Engineer: Which surface of the target does the binder cover?

Analyst: The target is an ETS domain-containing protein from Protostomia. The starting minibinder lays its second and fifth helices across a largely hydrophobic patch formed by target helices, a strand and nearby loops. All structures and binding effects here are computed, and none is measured.

Engineer: Here is the target: GQIQLWQFLLELLSDCGNSSCITWEGTNGEFKMIDPDEVARRWGERKSKPNMNYDKMSRALRYYYDKNIMTKVHGKRYAYKFDFAGLAQTMQPATVDPVINA

And the starting binder: RRKIKRKIVKLIRKIEKSKDKRVQKFIKIQKNMMANAEGNIKAEELDKLSDEEKDEKEEEYLEKAKGSALDFLKLLGVVAGKEEEMDKLIKKLQ

Predicted structure:
Amino acid sequence: GQIQLWQFLLELLSDCGNSSCITWEGTNGEFKMIDPDEVARRWGERKSKPNMNYDKMSRALRYYYDKNIMTKVHGKRYAYKFDFAGLAQTMQPATVDPVINA
Amino acid sequence: RRKIKRKIVKLIRKIEKSKDKRVQKFIKIQKNMMANAEGNIKAEELDKLSDEEKDEKEEEYLEKAKGSALDFLKLLGVVAGKEEEMDKLIKKLQ
């Protein structure tokens, strides 16, 4: 299916090679965009939307606050925190290997 | 509690064997979170450890784990199709 922004951010965070633009910081689930313009540029590339920028991306992130996907870290610029409990309640299992489901 | 942590580590190792790319991404997220909590170890360096050393590092992480770290493990369980087993173990840990 179509990738959602929270999935994309987790994808970037799964690879420490992206630490120059986005990294886990603070408590578990908390992350910071070191280079928010670069993160937004990559998001635009992934969605084939070349006019994507941080202002547009950050507005999409605010939608997540009411959906129990993410919250803003107050007092820290470009910092957010995943709500993994909320995500767990809303997610469907991936297509799984029979060994995992046995 | 020590037995429960070992059971969680065994479940994580089972999940790591999944061929599903989405599950593998969440395993990498777990490793990066654990490495960040250690302050100076990258996820790639964790992959170089022996199986016994990896288990010890994960048990140490679970010993210090609080709220969001345990919630991520529940999420990993959902993604991997092991939600009930992971939830039961985490409840016993707490």
């Amino acid at each position: 299916g179509q990738i959602q922004l929270w999935q994309f951010l987790l994808e970037l965070l799964s690879d420490c090679g992206n630490s120059s633009c986005i990294t886990w910081e603070g408590t578990n689930g908390e992350f910071k965009m070191i280079d928010p313009d670069e993160v937004a540029r990559r998001w635009g590339e992934r969605k084939s939307k070349p006019n994507m920028n941080y202002d547009k991306m950050s507005r999409a992130l605010r939608y997540y606050y009411d959906k129990n996907i993410m919250t803003k870290v107050h007092g820290k610029r470009y910092a957010y925190k995943f709500d993994f409990a909320g995500l767990a309640q809303t997610m469907q299992p991936a297509t799984v290997d029979p060994v995992i489901n046995a | 509690r020590r037995k429960i942590k070992r059971k969680i580590v065994k479940l994580i190792r089972k999940i790591e064997k999944s061929k599903d790319k989405r599950v593998q991404k969440f395993i990498k997220i777990q490793k990066n979170m654990m490495a960040n909590a250690e302050g100076n170890i990258k996820a790639e360096e964790l992959d170089k450890l022996s199986d016994e050393e990896k288990d010890e590092k994960e048990e140490e992480y679970l010993e210090k784990a609080k709220g969001s770290a345990l919630d991520f493990l529940k999420l990993l369980g959902v993604v991997a199709g092991k939600e009930e087993e992971m939830d039961k173990l985490i409840k016993k840990l707490q």

Each step makes substitutions in the parent, the best design so far. What happens with lysine 19 to methionine and lysine 82 to proline?

Analyst: Predicted binding is weaker. Neither lysine has a steady target contact, yet the variant cannot be placed with confidence. Proline may disturb the binder's sixth helix, though the two effects cannot be separated.

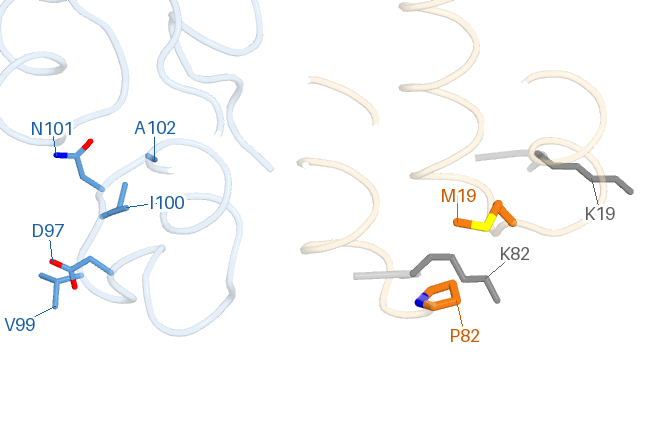
Lysine 19 to methionine and lysine 82 to proline near target Val99 and Ile100, with old side chains gray, new ones orange and target residues blue. Dashes in these pictures mark polar contacts in a single prediction; the description keeps to bonds found in a majority of the models.

Engineer: What about valine 78 to lysine, in the fifth helix?

Analyst: Predicted binding is about the same. Valine rests on target Met91, while lysine lies against Ala88 and hydrogen-bonds to the backbone of both. Binder Met33 also loses target Phe84, so the changes may cancel. The parent stays.

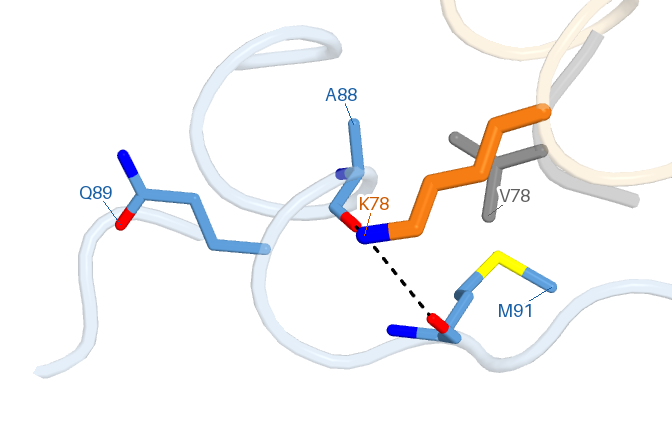
Valine 78 to lysine beside target Ala88 and Met91.

Engineer: And leucine 75 to valine, in that same helix?

Analyst: The prediction hardly moves, and leucine stays. Valine keeps target Phe84, Ala88 and Met91 but loses Leu87, suggesting that a somewhat smaller hydrophobic side chain suffices.

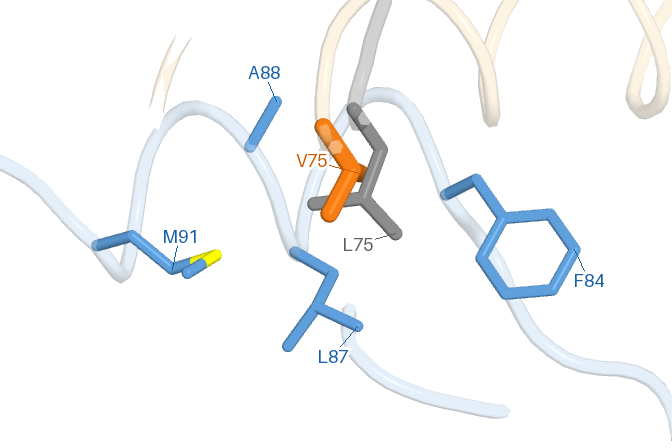
Leucine 75 to valine among target Phe84, Leu87, Ala88 and Met91.

Engineer: How do methionine 33 to glutamate and alanine 69 to valine fare?

Analyst: They bring a predicted loss, with no reliable placement. In the parent, Met33 sits on target Trp24 and Phe84, and Ala69 on target Asn28. Burying a charge against aromatic rings is probably costly, but the bulkier valine could contribute.

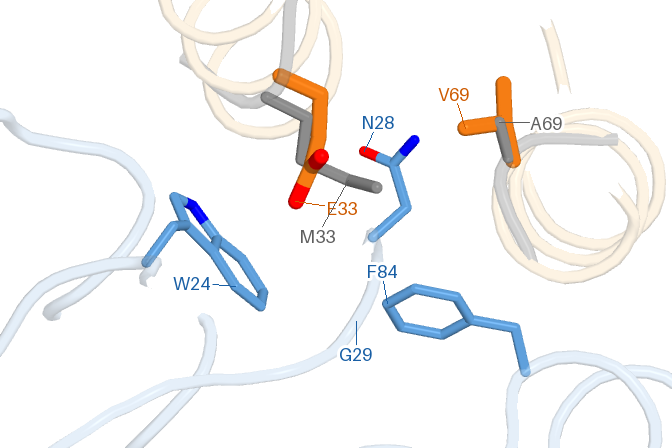
Methionine 33 to glutamate and alanine 69 to valine, laid onto the parent's pose near target Trp24, Asn28 and Phe84.

Engineer: Isoleucine 15 to tyrosine, in the first helix?

Analyst: Binding is predicted to weaken, and the binder's position becomes uncertain. Ile15 has no consistent target contact here, so the interface does not explain it.

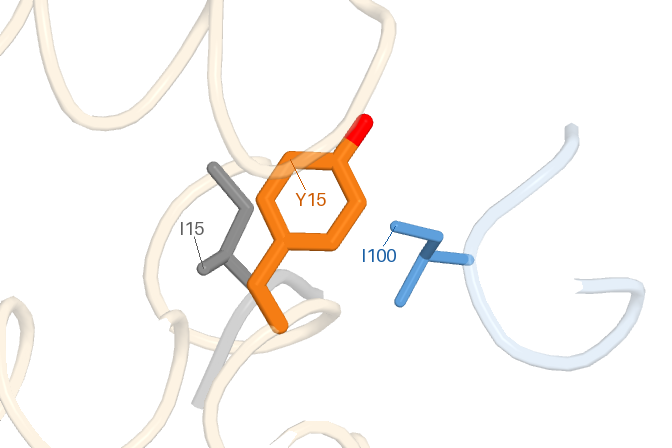
Isoleucine 15 to tyrosine near target Ile100.

Engineer: Take lysine 7 to arginine with serine 68 to glycine.

Analyst: There is no clear predicted change, and neither is kept. Position 7 makes no lasting contact either way. Ser68 hydrogen-bonds to the backbone of target Asn28, whereas glycine only grazes Asn28 and Phe84, so that bond seems dispensable.

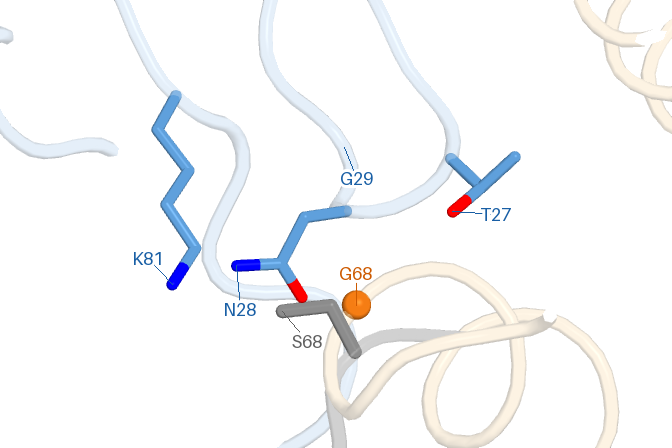
Serine 68 to glycine beside target Thr27, Asn28 and Gly29.

Engineer: And asparagine 32 to serine with serine 68 to glycine?

Analyst: A large predicted gain, and both enter the parent. In the second helix, Asn32 bonds to the backbone of target Leu13 and Ser14; the shorter serine nestles against Ser14 and hydrogen-bonds to Trp24. Gly68 again makes only faint contact, and binder Lys25 loses its salt bridge to target Glu11. The previous step points toward Ser32 as the cause, though it may need the glycine.

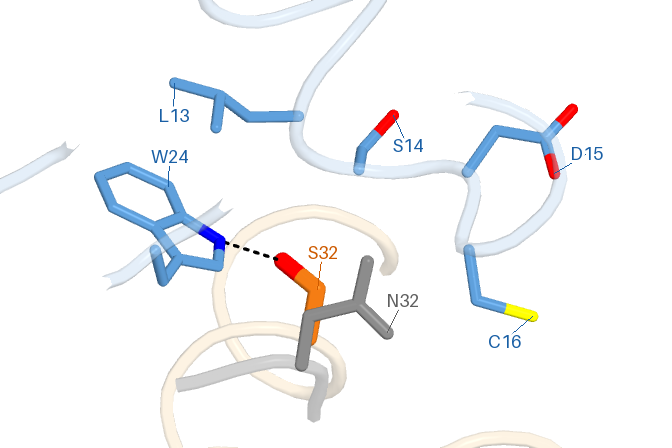
Asparagine 32 to serine near target Leu13, Ser14 and Trp24.

Engineer: What does valine 78 to lysine do in this parent?

Analyst: It leaves predicted binding level and is not adopted. Lysine trades target Met91 and Gln92 for Ala88, and the binder shifts. Its Arg22 gains backbone bonds to target Gln92 and Pro93, while contacts with target Asn28 fall away.

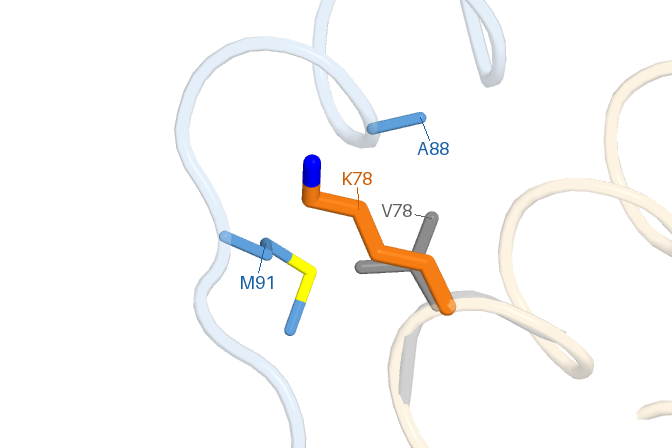
Valine 78 to lysine near target Ala88 and Met91, with the old binder laid onto the new pose.

Engineer: Phenylalanine 26 to arginine with leucine 75 to alanine?

Analyst: Predicted binding is much weaker, and no dependable pose emerges. The parent's Phe26 only brushes target Trp6, but Leu75 covers target Leu87, Ala88 and Met91. Alanine may be too small where valine sufficed, or arginine may suit the hydrophobic surroundings poorly.

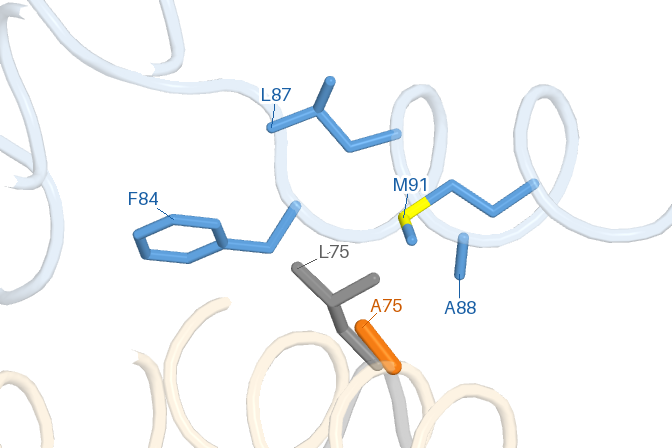
Leucine 75 to alanine, laid onto the parent's pose near target Leu87, Ala88 and Met91.

Engineer: How about methionine 33 to alanine with glycine 68 to lysine?

Analyst: The predicted loss is large, with no trustworthy placement. Alanine probably cannot span target Trp24, Asn28 and Phe84 as methionine does, and lysine may crowd the space glycine leaves beside Asn28. Either could be responsible.

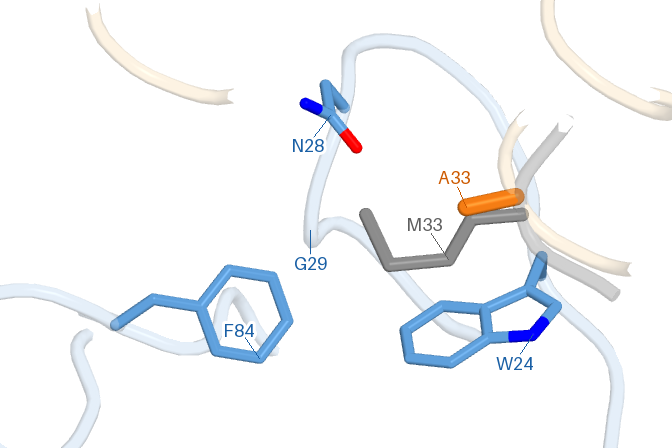
Methionine 33 to alanine near target Trp24, Asn28 and Phe84.

Engineer: Asparagine 36 to histidine, in the second helix?

Analyst: Predicted binding is stronger, so histidine is carried forward. Both residues lie against target Trp24, but the backbone hydrogen bond moves from Trp24 to target Gly26. A ring may suit tryptophan's flat surface better, enough to outweigh lost contacts with target Asn28.

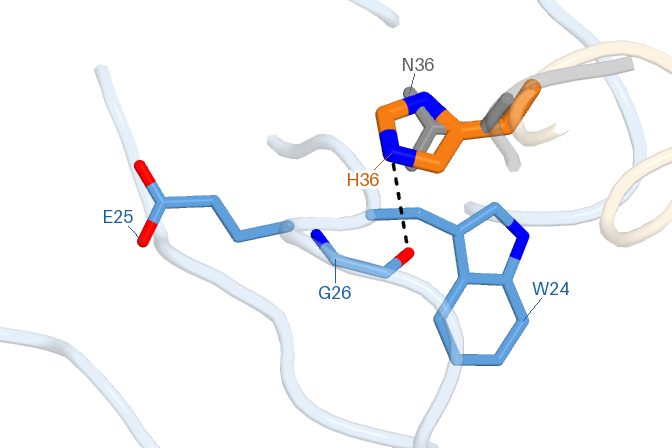
Asparagine 36 to histidine beside target Trp24 and Gly26.

Engineer: And glutamate 83 to threonine, in the sixth helix?

Analyst: It is neutral in the prediction, and glutamate stays. Threonine gives up a hydrogen bond to target Gln92 and scarcely reaches it, so that bond appears to add little.

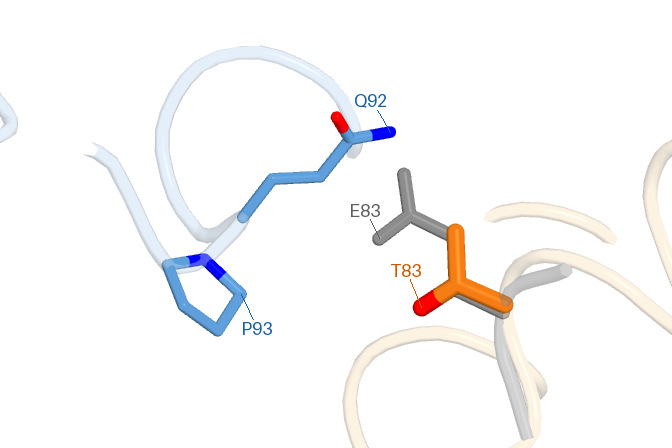
Glutamate 83 to threonine near target Gln92 and Pro93.

Engineer: What comes of lysine 28 to glutamate with alanine 37 to proline?

Analyst: A large predicted loss. Position 28 loosens its hold on target Ser14, position 37 loses its light touch on target Thr27, and binder His36 no longer bonds to target Gly26. Proline may distort the helix beside His36, or glutamate may be repelled by target Asp15.

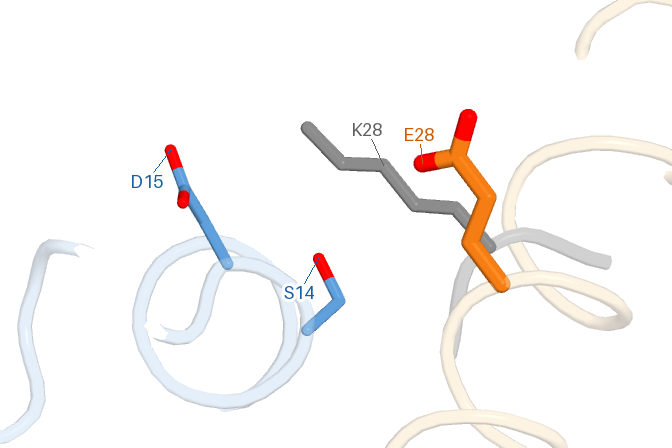
Lysine 28 to glutamate near target Ser14 and Asp15.

Engineer: Isoleucine 29 to valine with valine 78 to lysine?

Analyst: This pair gives a predicted gain and joins the parent. In the second helix, valine keeps target Leu10 and exchanges Ser14 for Trp24, a fitting hydrophobic partner. Lys78 bonds to the backbone of target Ala88 and Met91, and binder Asp20 and Arg22 gain contacts with the adjoining loop. Lysine alone was neutral in earlier parents, so the benefit may come from valine or the combination.

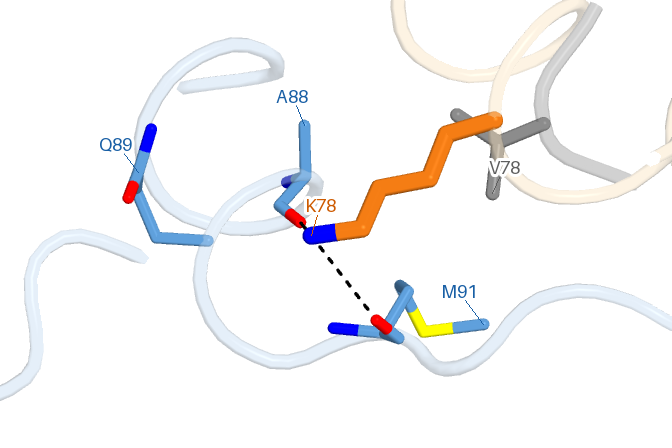
Valine 78 to lysine beside target Ala88, Gln89 and Met91.

Engineer: What about isoleucine 15 to methionine with phenylalanine 72 to threonine?

Analyst: Predicted binding drops sharply. Position 15 skims target Ile100 either way. Thr72 still meets target Phe84, but binder Leu75 loses it, and binder Gly68 loses a backbone bond to target Asn28. Removing the ring may loosen this cluster, although methionine could share the blame.

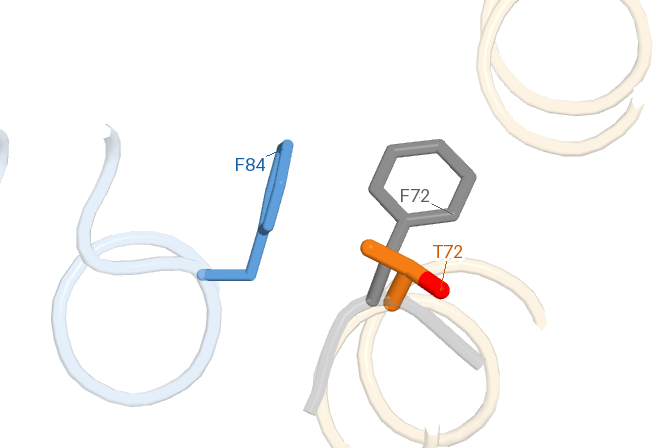
Phenylalanine 72 to threonine against target Phe84.

Engineer: Methionine 33 to alanine with valine 79 to isoleucine?

Analyst: Binding is predicted to be far weaker, and the pose is uncertain. Alanine again removes the side chain covering target Trp24 and Phe84. Val79 bonds backbone to backbone with target Ala94, which extra bulk might disturb, so neither substitution is singled out.

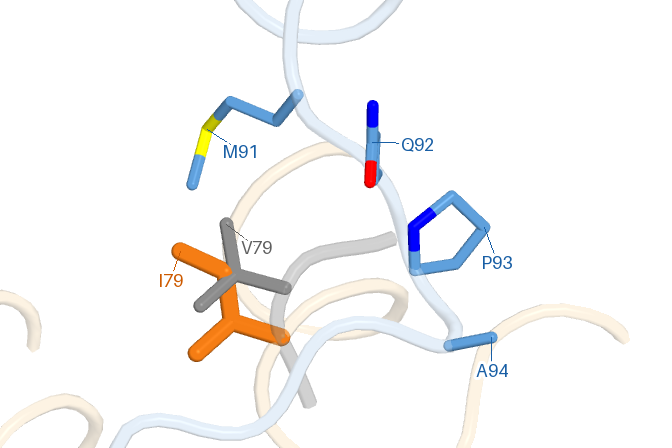
Valine 79 to isoleucine near target Met91 and Ala94.

Engineer: Lysine 14 to isoleucine with phenylalanine 72 to methionine?

Analyst: These give a heavy predicted loss and no convincing placement. In the parent, Lys14 rests on target Ile100 and Phe72 on target Phe84. Both replacements of Phe72 fit a need for an aromatic ring, but each comes with another substitution.

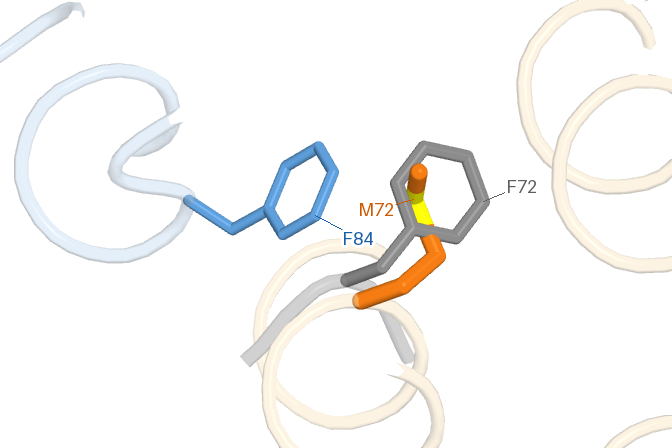
Phenylalanine 72 to methionine near target Phe84.

Engineer: And phenylalanine 26 to methionine?

Analyst: Predicted binding is weaker. In this parent, Phe26 lies against target Trp6 and Met91, while methionine holds no stable contact. Binder Asp20 and Arg22 also lose contacts with the target loop, so the rigid ring probably helps seat this region.

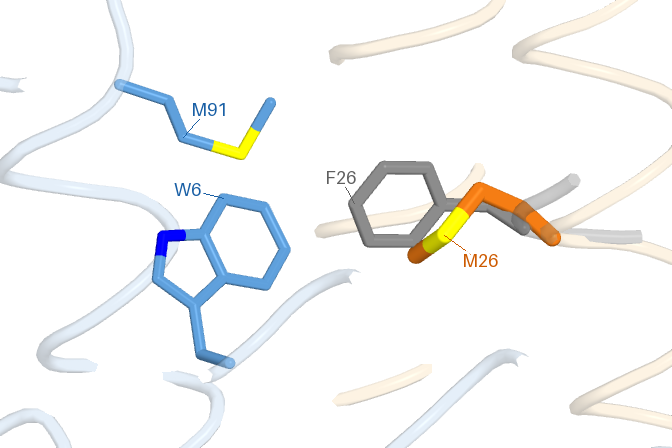
Phenylalanine 26 to methionine near target Trp6 and Met91.

Engineer: Which design is best overall?

Analyst: The one carrying Val29, Ser32, His36, Gly68 and Lys78. Its predicted binding is much stronger than the starting binder's, and its interface is modelled with confidence.

Its sequence is: RRKIKRKIVKLIRKIEKSKDKRVQKFIKVQKSMMAHAEGNIKAEELDKLSDEEKDEKEEEYLEKAKGGALDFLKLLGKVAGKEEEMDKLIKKLQ

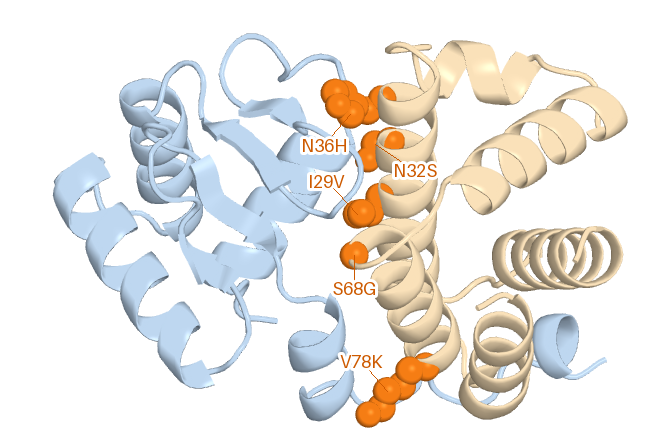
The final complex, with the target pale blue, the binder pale orange and side chains that differ from the start as orange spheres.

Engineer: So what does this target want from a binder?

Analyst: The predictions favor hydrophobic cover for target Trp24, Phe84 and Met91. On the binder, that means a long nonpolar side chain at 33, aromatic rings at 26 and 72, leucine or valine at 75, and a compact hydrophobic residue at 29. Around that core, they favor serine at 32 bonding to target Trp24, and histidine at 36 lying against it and bonding to the Gly26 backbone. Binder Gly68 and Lys78 fit, though neither shows a benefit of its own.

They disfavor tyrosine at 15 and methionine at 26. On the less certain evidence of paired substitutions, they also argue against shrinking 33 or 75 to alanine, replacing the ring at 72, putting charge at 26, 33 or 68, and placing proline in the binder's helices.